# Side-chain replacements in an antibody Fv against a YCII-related protein

An aspartate in a loop just beyond a helix marks this site on the target, a YCII-related domain-containing protein from Nocardioidaceae. The binder is an antibody Fv. Every structure and outcome here reflects a computed view of the interface rather than a laboratory measurement.

Target sequence: MALVAVVYAYNDLPDVRAEHLDAHRGFLGSQDTLVLSGPTSDGSALLVFEGEIATVEAILDDDPFLAAGLIKERRIFEWTPVLGSWKSQLGL

Starting Fv: VH: EVQLVQSGAEVKKPGASVKVSCKASGYNLTYLNIHWVRQAPGQGLEWIGGINMKIGYPIYRRKFQGRVTMTADTSTSTVYMELSSLRSEDTAVYYCARRDFNRLDYWGQGTLVTVSS VL: DVQVTQSPSSLSASVGDRVTITCRSSQSLPPEIPKSLLSWYLHKPGKAPQLLIYEASNRASGVPDRFSGSGSGTDFTLTISSLQPEDFATYYCMQKFLTQSTFGQGTKVEIK

Backbone model:
């Protein structure tokens, strides 16, 4: 299984984020290849997808947060989990 | 709003392949995720896989990996599901459905595929 | 693959009865993840399935309020508070786990 990790850095637009949060969560939750996503304590977000970088970029180009101007930077990596208790539970 | 119209019933022999189409209509169909679900006689619903219309990247239930191929034609707003090496156990009604957010909310009318020796 | 087991496989009930159907996943994950990916469907012979509940507890558009969903983690429940004549059907839960989706085996609700 090929995995792709994505880190969102946000522009400082808390009202825009609050306005679009429900649509953003609905968008991500409807993506067939989304494995996990969530906010980080520094205000970023971490997302993990199954697939390839180009496919994930095409998916995330439709994220309501992007259209709203909230995404300052989108860093995308191929990611290979090696260890962890969740690796076997998730069948990775 | 969104309508999914499937191709007609098929009768096939064991070992053959079948290709079922699902044509979507409505507004802004480029970003649709179309999933396939079947029901064999006397059985429950069984998820087969799905494909994103724009990206054309399929996901398959592991049991069908190697026997199923899904493709999308954005110019006609049509998704195809092809199942190969047919067996009598593949006799079923095959449905396409739109996946929108966390739901399969619009369904095609179903396509009966009969595999008989 | 994740196994999803519904209980009961079938039941007989009368109009007006309260009906409860359970769906159990074989995987144990933090409750928010499985809840967000759990849905319920109604299926009648000769018709396409119909979405009832998404994200475990949200009713789909046009679904009567006698249908409700609850649960988290591995255990989910569909409740019909007062069964109506049109509710005799087979009910399915569906659980997404990673990129795989799995239907429960179904629960047939029959008129007593």
């Amino acid at each position: 299984m090929a995995l792709v990790a994505v880190v969102y850095a946000y522009n400082d637009l808390p009202d825009v984020r609050a306005e679009h949060l429900d649509a953003h969560r609905g968008f991500l939750g409807s993506q067939d290849t989304l494995v996990l996503s969530g906010p980080t304590s520094d205000g970023s977000a971490l997302l993990v997808f199954e697939g390839e970088i180009a496919t994930v970029e095409a998916i995330l180009d439709d994220d309501p947060f992007l259209a709203a101007g909230l995404i300052k930077e989108r860093r995308i990596f191929e990611w290979t989990p090696v260890l962890g208790s969740w690796k076997s539970q998730l069948g990775l | 709003e969104v309508q999914l119209v499937q191709s007609g019933a098929e009768v096939k022999k064991p070992g053959a392949s079948v290709k079922v189409s699902c044509k979507a209509s409505g507004y802004n169909l480029t970003y649709l995720n179309i999933h396939w679900v079947r029901q064999a006689p006397g059985q429950g619903l069984e998820w087969i896989g799905g494909i994103n219309m724009k990206i054309g990247y399929p996901i398959y239930r592991r049991k069908f990996q190697g026997r199923v191929t899904m493709t999308a034609d954005t110019s006609t707003s049509t998704v195809y599901m092809e199942l190969s090496s047919l067996r009598s156990e593949d006799t079923a009604v095959y449905y396409c459905a739109r996946r929108d957010f966390n739901r399969l909310d619009y369904w095609g009318q179903g396509t009966l595929v009969t595999v008989s020796s | 693959d994740v196994q999803v087991t519904q209980s009961p496989s079938s039941l007989s009930a009368s109009v007006g009865d309260r009906v409860t159907i359970t769906c159990r996943s074989s995987q144990s994950l933090p409750p928010e993840i499985p809840k967000s990916l759990l849905s319920w469907y109604l299926h009648k012979p000769g018709k396409a399935p119909q979405l009832l509940i998404y994200e475990a507890s949200n009713r789909a558009s046009g679904v009567p309020d006698r249908f409700s969903g609850s649960g988290s983690g591995t255990d989910f429940t569909l409740t019909i508070s007062s069964l109506q004549p049109e509710d005799f059907a087979t009910y399915y839960c569906m659980q997404k786990f990673l990129t795989q989706s799995t239907f429960g085996q179904g629960t047939k609700v029959e008129i007593k």

Binder residues carry the prefix H: (heavy chain) or L: (light chain), and target residues have none. Numbering runs sequentially along each chain, not by an antibody scheme.

In the starting design, that aspartate, Asp32, meets H:His35, H:Ile59 and H:Arg99. Other heavy-chain residues lie against helical positions including Gly26, Ile59 and Asp62, while the light chain reaches Val35, Glu50, Trp86 and Leu90. Each variant is made from, and ranked against, the best design so far, called the baseline.

## 1. H:His35→Tyr

Following H:His35→Tyr, the complex shows impaired predicted binding. The CDR-H1 histidine rests against Asp32 and hydrogen-bonds to it. The tyrosine variant cannot be placed reliably, so a poor fit of the larger ring is only a conjecture. Histidine stays.

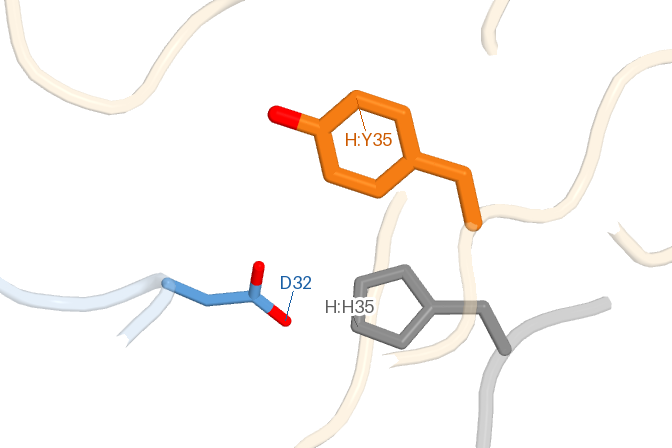
H:His35→Tyr beside Asp32, with the old side chain in gray, the new one in orange and the target in blue. These views use one predicted model apiece and draw its polar contacts as dashes; the discussion ignores those that don't recur across predictions.

## 2. L:Thr99→Tyr

Binding is evaluated for L:Thr99→Tyr, which is predicted to hurt it. In CDR-L3, the threonine contacts Thr33 and Glu50 and hydrogen-bonds to the latter. Tyrosine carries its hydroxyl much farther from the backbone and may overshoot that partner, although its modelled position is too uncertain to tell. The baseline stands.

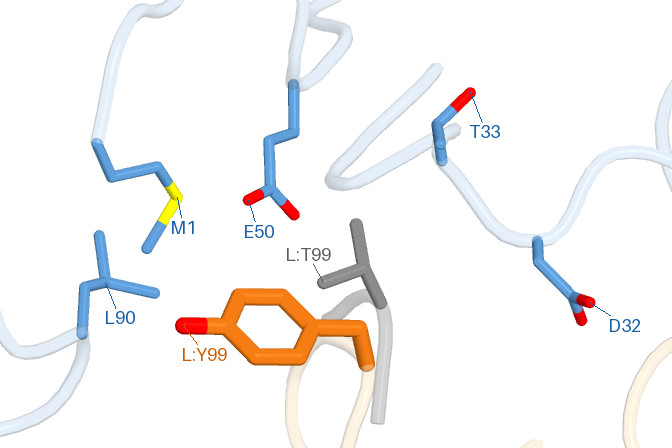
L:Thr99→Tyr with Asp32, Thr33, Glu50 and Leu90.

## 3. H:His35→Arg

H:His35→Arg is expected to weaken the complex. Arginine could in principle trade the histidine's hydrogen bond to Asp32 for a salt bridge, but no dependable pose emerges. Together with the tyrosine result, this suggests that compact size matters more here than positive charge. Histidine is again kept.

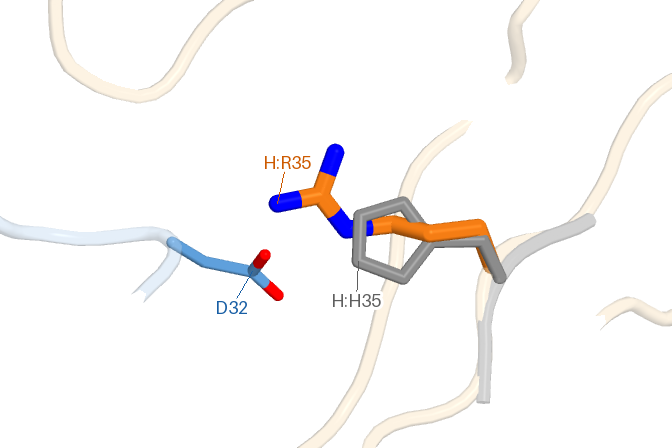
H:His35→Arg near Asp32, with the variant laid onto the earlier design's pose.

## 4. L:Pro30→Glu

With L:Pro30→Glu, the Fv is predicted to bind much like the baseline. The CDR-L1 proline lies against Trp86, which glutamate only grazes, while H:Asn33 gains a hydrogen bond to Asp32. The loss and the gain may offset each other. The replacement is not carried forward.

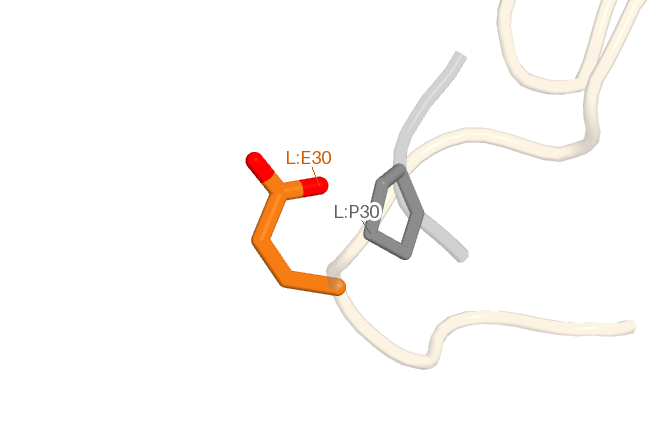
L:Pro30→Glu, with the old binder laid onto the new pose and no target residue close enough to draw.

## 5. H:Arg99→Tyr

Following H:Arg99→Tyr, the complex shows greatly improved predicted binding. The CDR-H3 arginine forms a salt bridge with Asp32 and a hydrogen bond to the Ser30 backbone. Tyrosine gives up both and packs against those two residues, while H:Phe101 gains a backbone-to-backbone hydrogen bond with Gly29.

A flat, rigid ring may seat CDR-H3 against this surface better than a flexible charged chain does, even beside an aspartate. This variant becomes the baseline.

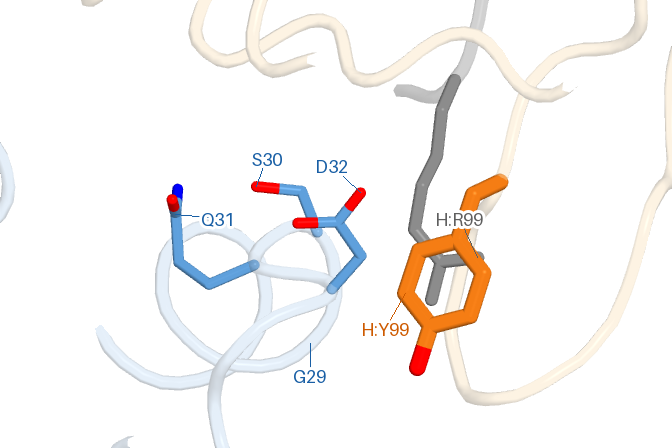
H:Arg99→Tyr with Gly29, Ser30, Gln31 and Asp32.

## 6. H:Tyr57→Leu/L:Leu98→Phe

Binding is computed for H:Tyr57→Leu/L:Leu98→Phe, which hurts it severely. In CDR-H2, leucine keeps the tyrosine's contact with Thr55 but not with Thr33. In CDR-L3, phenylalanine meets Val35 and Leu90, where leucine meets Met1 and Leu90. L:Gln27 and L:Leu29 pick up Gln89 and Trp86 respectively, but H:Tyr99 loses Ser30.

The bulkier light-chain residue may shift the Fv at the heavy chain's expense, though the two replacements cannot be judged separately. Neither is kept.

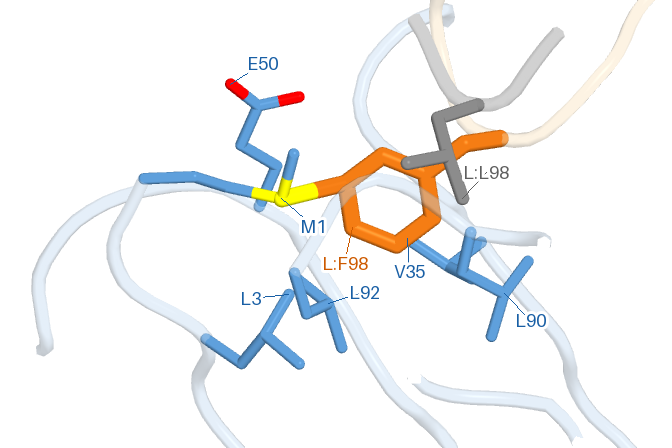
L:Leu98→Phe among Met1, Val35, Glu50 and Leu90.

## 7. L:Pro34→Gln/L:Thr99→Ser

L:Pro34→Gln/L:Thr99→Ser is expected to strengthen the complex. The CDR-L1 position makes no consistent target contact as either proline or glutamine. Serine sheds the threonine's packing against Thr33 and Glu50, keeps the hydrogen bond to Glu50 and adds another through its own backbone. New contacts join H:Tyr99 to Gln31, L:Lys96 to Asp32 and L:Leu98 to Val35.

Losing a methyl group may let CDR-L3 settle closer, but removing the proline could also help indirectly. Both replacements enter the baseline.

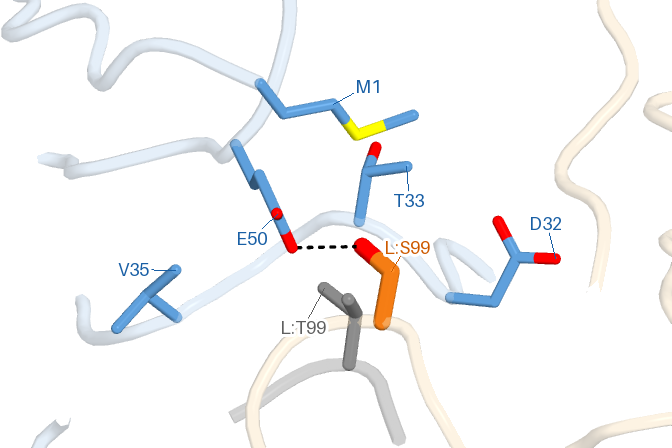
L:Thr99→Ser with Asp32, Thr33, Val35 and Glu50.

## 8. H:Asn52→Thr/H:Phe101→Ile

With H:Asn52→Thr/H:Phe101→Ile, the Fv is predicted to bind far more loosely. The CDR-H2 residue only skims the target in either form. In CDR-H3, isoleucine preserves the packing and backbone hydrogen bond with Gly29 but misses Gly26. H:Asn33 trades packing on Asp32 for a hydrogen bond, H:His35 also stops packing there, and H:Ile55 loses Ala58.

Glycines leave a flat patch on a helix, which a ring plausibly covers better than a branched chain, although the threonine may share responsibility. The baseline is retained.

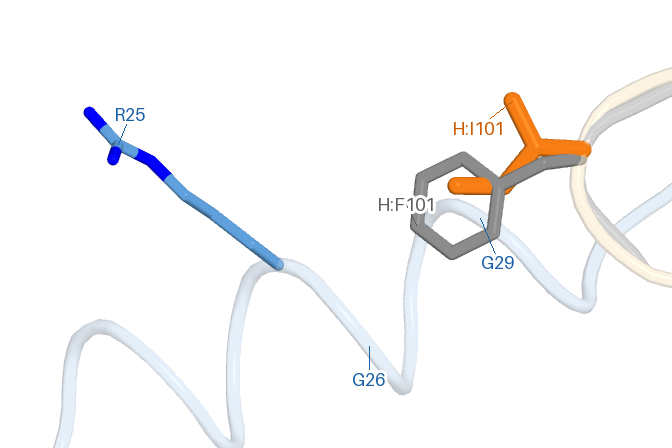
H:Phe101→Ile with Arg25, Gly26 and Gly29.

## 9. L:Leu98→Lys

Following L:Leu98→Lys, the modelled complex shows impaired binding. Lysine keeps the leucine's contacts with Val35 and Leu90, reaches Glu50 and hydrogen-bonds to the Leu90 backbone. However, H:Tyr99 loses Gln31 and L:Ile33 loses Trp86. Those losses, and the cost of placing a charge between nonpolar side chains, probably outweigh the additions. Leucine stays.

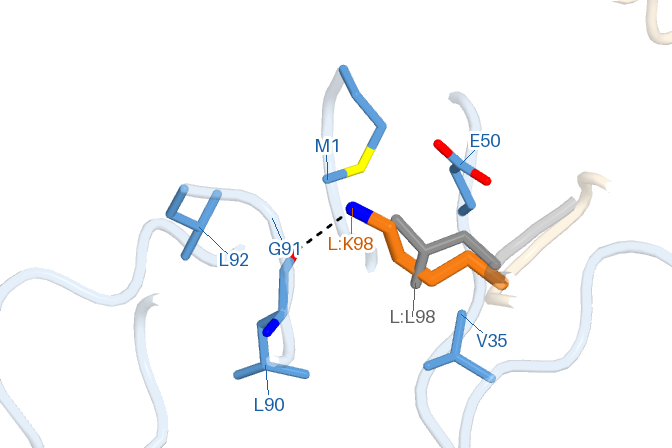
L:Leu98→Lys among Val35, Glu50, Leu90 and Leu92.

## 10. H:Tyr31→Trp/H:Tyr57→Ser

Binding is evaluated for H:Tyr31→Trp/H:Tyr57→Ser, which is predicted to help it. The CDR-H1 tyrosine contacts Phe27 and Pro64, and its backbone hydrogen-bonds to Ser30. Tryptophan retains all of this, extends over Ala23 and Gly26, and adds a hydrogen bond to Asp62. In CDR-H2, serine reduces the packing on Thr55 to a glancing touch.

The indole's broad face and NH donor seem well matched to a nonpolar patch edged by an acid, but its contribution is not isolated. Both replacements are carried forward.

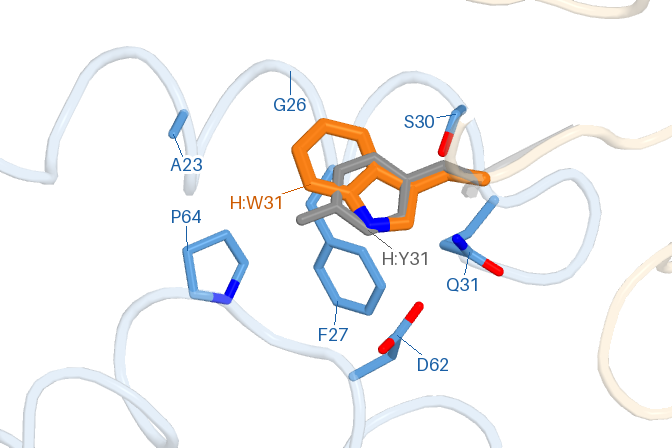
H:Tyr31→Trp with Ala23, Gly26, Phe27, Ser30, Asp62 and Pro64.

## 11. H:Tyr99→Phe

H:Tyr99→Phe is expected to leave the strength of the complex about unchanged. Both rings lie against Ser30, Gln31 and Asp32, which implies that the hydroxyl contributes little. The baseline keeps tyrosine.

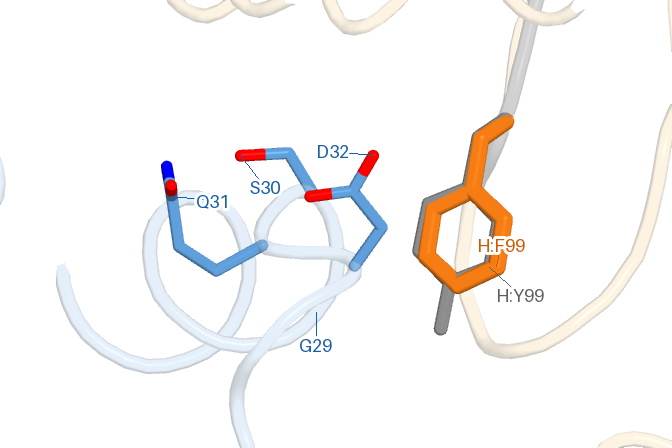
H:Tyr99→Phe beside Ser30, Gln31 and Asp32.

## 12. H:Tyr99→Ile/H:Phe101→Tyr

With H:Tyr99→Ile/H:Phe101→Tyr, the Fv is predicted to bind much more loosely. Isoleucine loses Ser30 and Gln31 and scarcely reaches Asp32. H:Tyr101 keeps the phenylalanine's contacts and adds a hydrogen bond to the Gly26 backbone, while H:Trp31 loses Pro64. The lost packing appears to outweigh the new bond, though this pair alone cannot apportion the effect. Neither replacement is adopted.

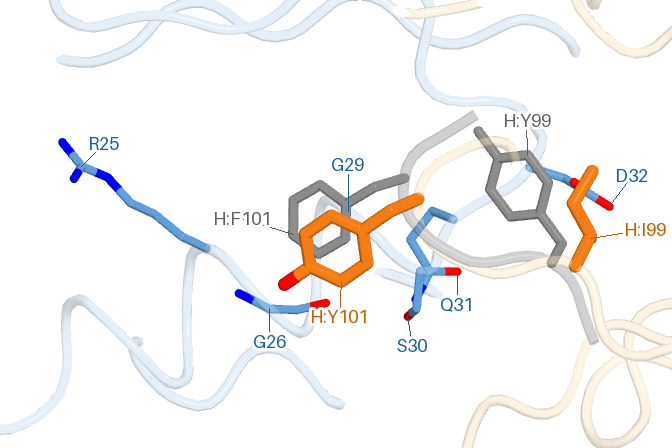
H:Tyr99→Ile/H:Phe101→Tyr with Gly26, Gly29, Ser30, Gln31 and Asp32.

## 13. H:Tyr99→Ile

Following H:Tyr99→Ile alone, the complex shows severely impaired predicted binding. Of the tyrosine's partners, isoleucine retains only Asp32. H:Trp31 gains Gln31 but loses Gly26 and Pro64, and H:Ile59 loses Asp32.

This replacement therefore suffices for a large decline without any change at H:Phe101. With tyrosine and phenylalanine ranking alike, and arginine and isoleucine each well below tyrosine, the position seems to call for an aromatic ring rather than charge or hydrophobicity alone. Tyrosine remains.

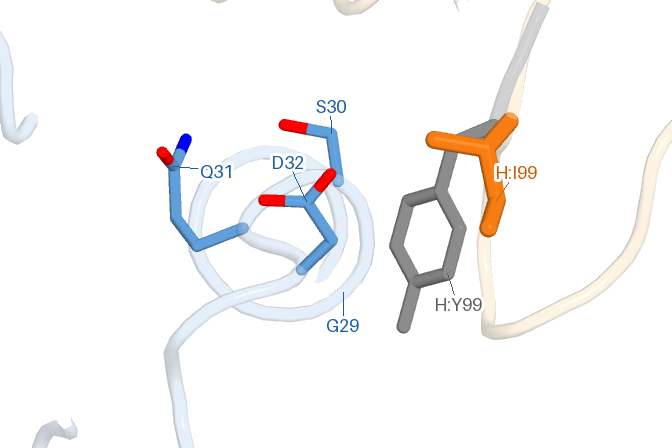
H:Tyr99→Ile with Gly29, Ser30, Gln31 and Asp32.

## 14. L:Gln27→Val

Binding is computed for L:Gln27→Val, which neither clearly helps nor hurts it. The CDR-L1 glutamine brushes Ser88 and Gln89, and valine brushes only Gln89. The L:Ser28 backbone gains a hydrogen bond to Gln89 without evident benefit, perhaps because it lies at the rim of the interface. Glutamine is kept.

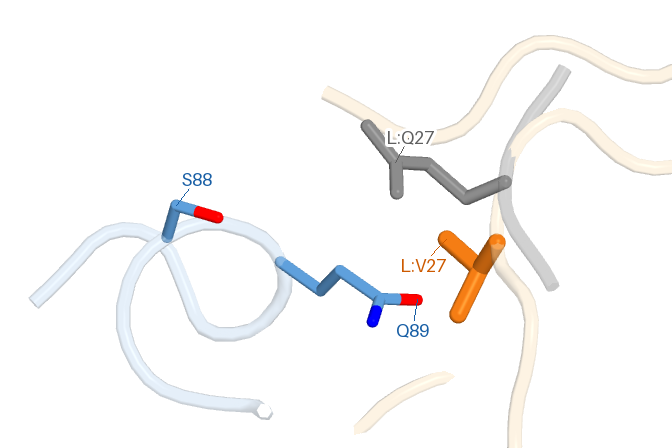
L:Gln27→Val near Ser88 and Gln89.

## 15. H:Ser57→Asp

H:Ser57→Asp is expected to weaken the complex. Aspartate packs against Thr55, which serine hardly reaches, so the contacts do not explain the decline. One possibility is that the carboxylate sheds water without finding a compensating partner. Serine stays.

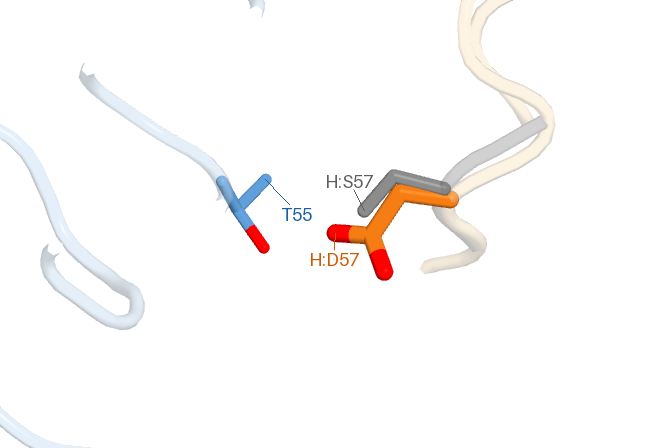
H:Ser57→Asp beside Thr55.

## 16. H:Lys54→Tyr

With H:Lys54→Tyr, the Fv is predicted to bind more loosely. The CDR-H2 lysine rests against Asp62 and forms a salt bridge with it, whereas tyrosine finds no lasting contact. Loss of the charge pair is the likely cause, and lysine is retained.

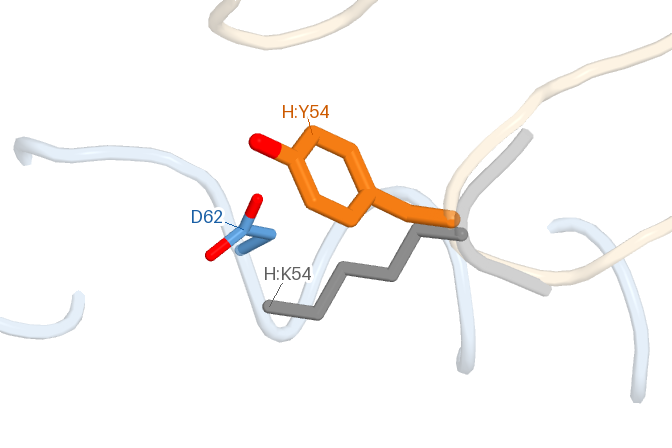
H:Lys54→Tyr beside Asp62.

## Best-ranked design

Variant 10 is the best overall, with a confidently modelled interface and predicted binding far better than that of the start. It carries H:Tyr31→Trp/H:Tyr57→Ser/H:Arg99→Tyr/L:Pro34→Gln/L:Thr99→Ser.

Final Fv: VH: EVQLVQSGAEVKKPGASVKVSCKASGYNLTWLNIHWVRQAPGQGLEWIGGINMKIGSPIYRRKFQGRVTMTADTSTSTVYMELSSLRSEDTAVYYCARYDFNRLDYWGQGTLVTVSS VL: DVQVTQSPSSLSASVGDRVTITCRSSQSLPPEIQKSLLSWYLHKPGKAPQLLIYEASNRASGVPDRFSGSGSGTDFTLTISSLQPEDFATYYCMQKFLSQSTFGQGTKVEIK

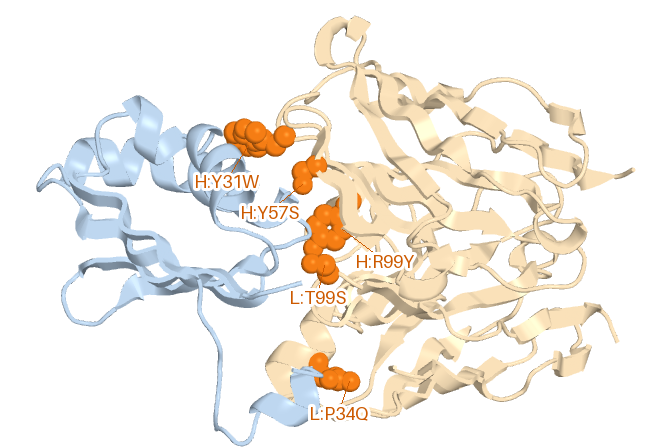
The whole final complex, with the target in pale blue, the binder in pale orange and side chains that differ from the start as orange spheres.

## What the target asks of a binder

The predictions favor aromatic coverage of the helix and loop from Ala23 to Asp32. The firmest case is H:99, where tyrosine or phenylalanine spans Ser30 to Asp32. Tryptophan at H:31 and phenylalanine at H:101 cover the adjoining helix, although their support comes from paired replacements.

Around these rings, the predictions favor a suitably sized partner for each acid: histidine at H:35 for Asp32, lysine at H:54 for Asp62, and a small hydroxyl residue at L:99 for Glu50. Leucine at L:98 suits the nonpolar Val35 and Leu90, while L:27 and L:30 tolerate the replacements tried.

The predictions disfavor bulky residues at H:35 and L:99, arginine or isoleucine at H:99, lysine at L:98, aspartate at H:57 and tyrosine at H:54. An added hydrogen bond or salt bridge is no assurance of better predicted binding, particularly when it costs packing elsewhere in the interface.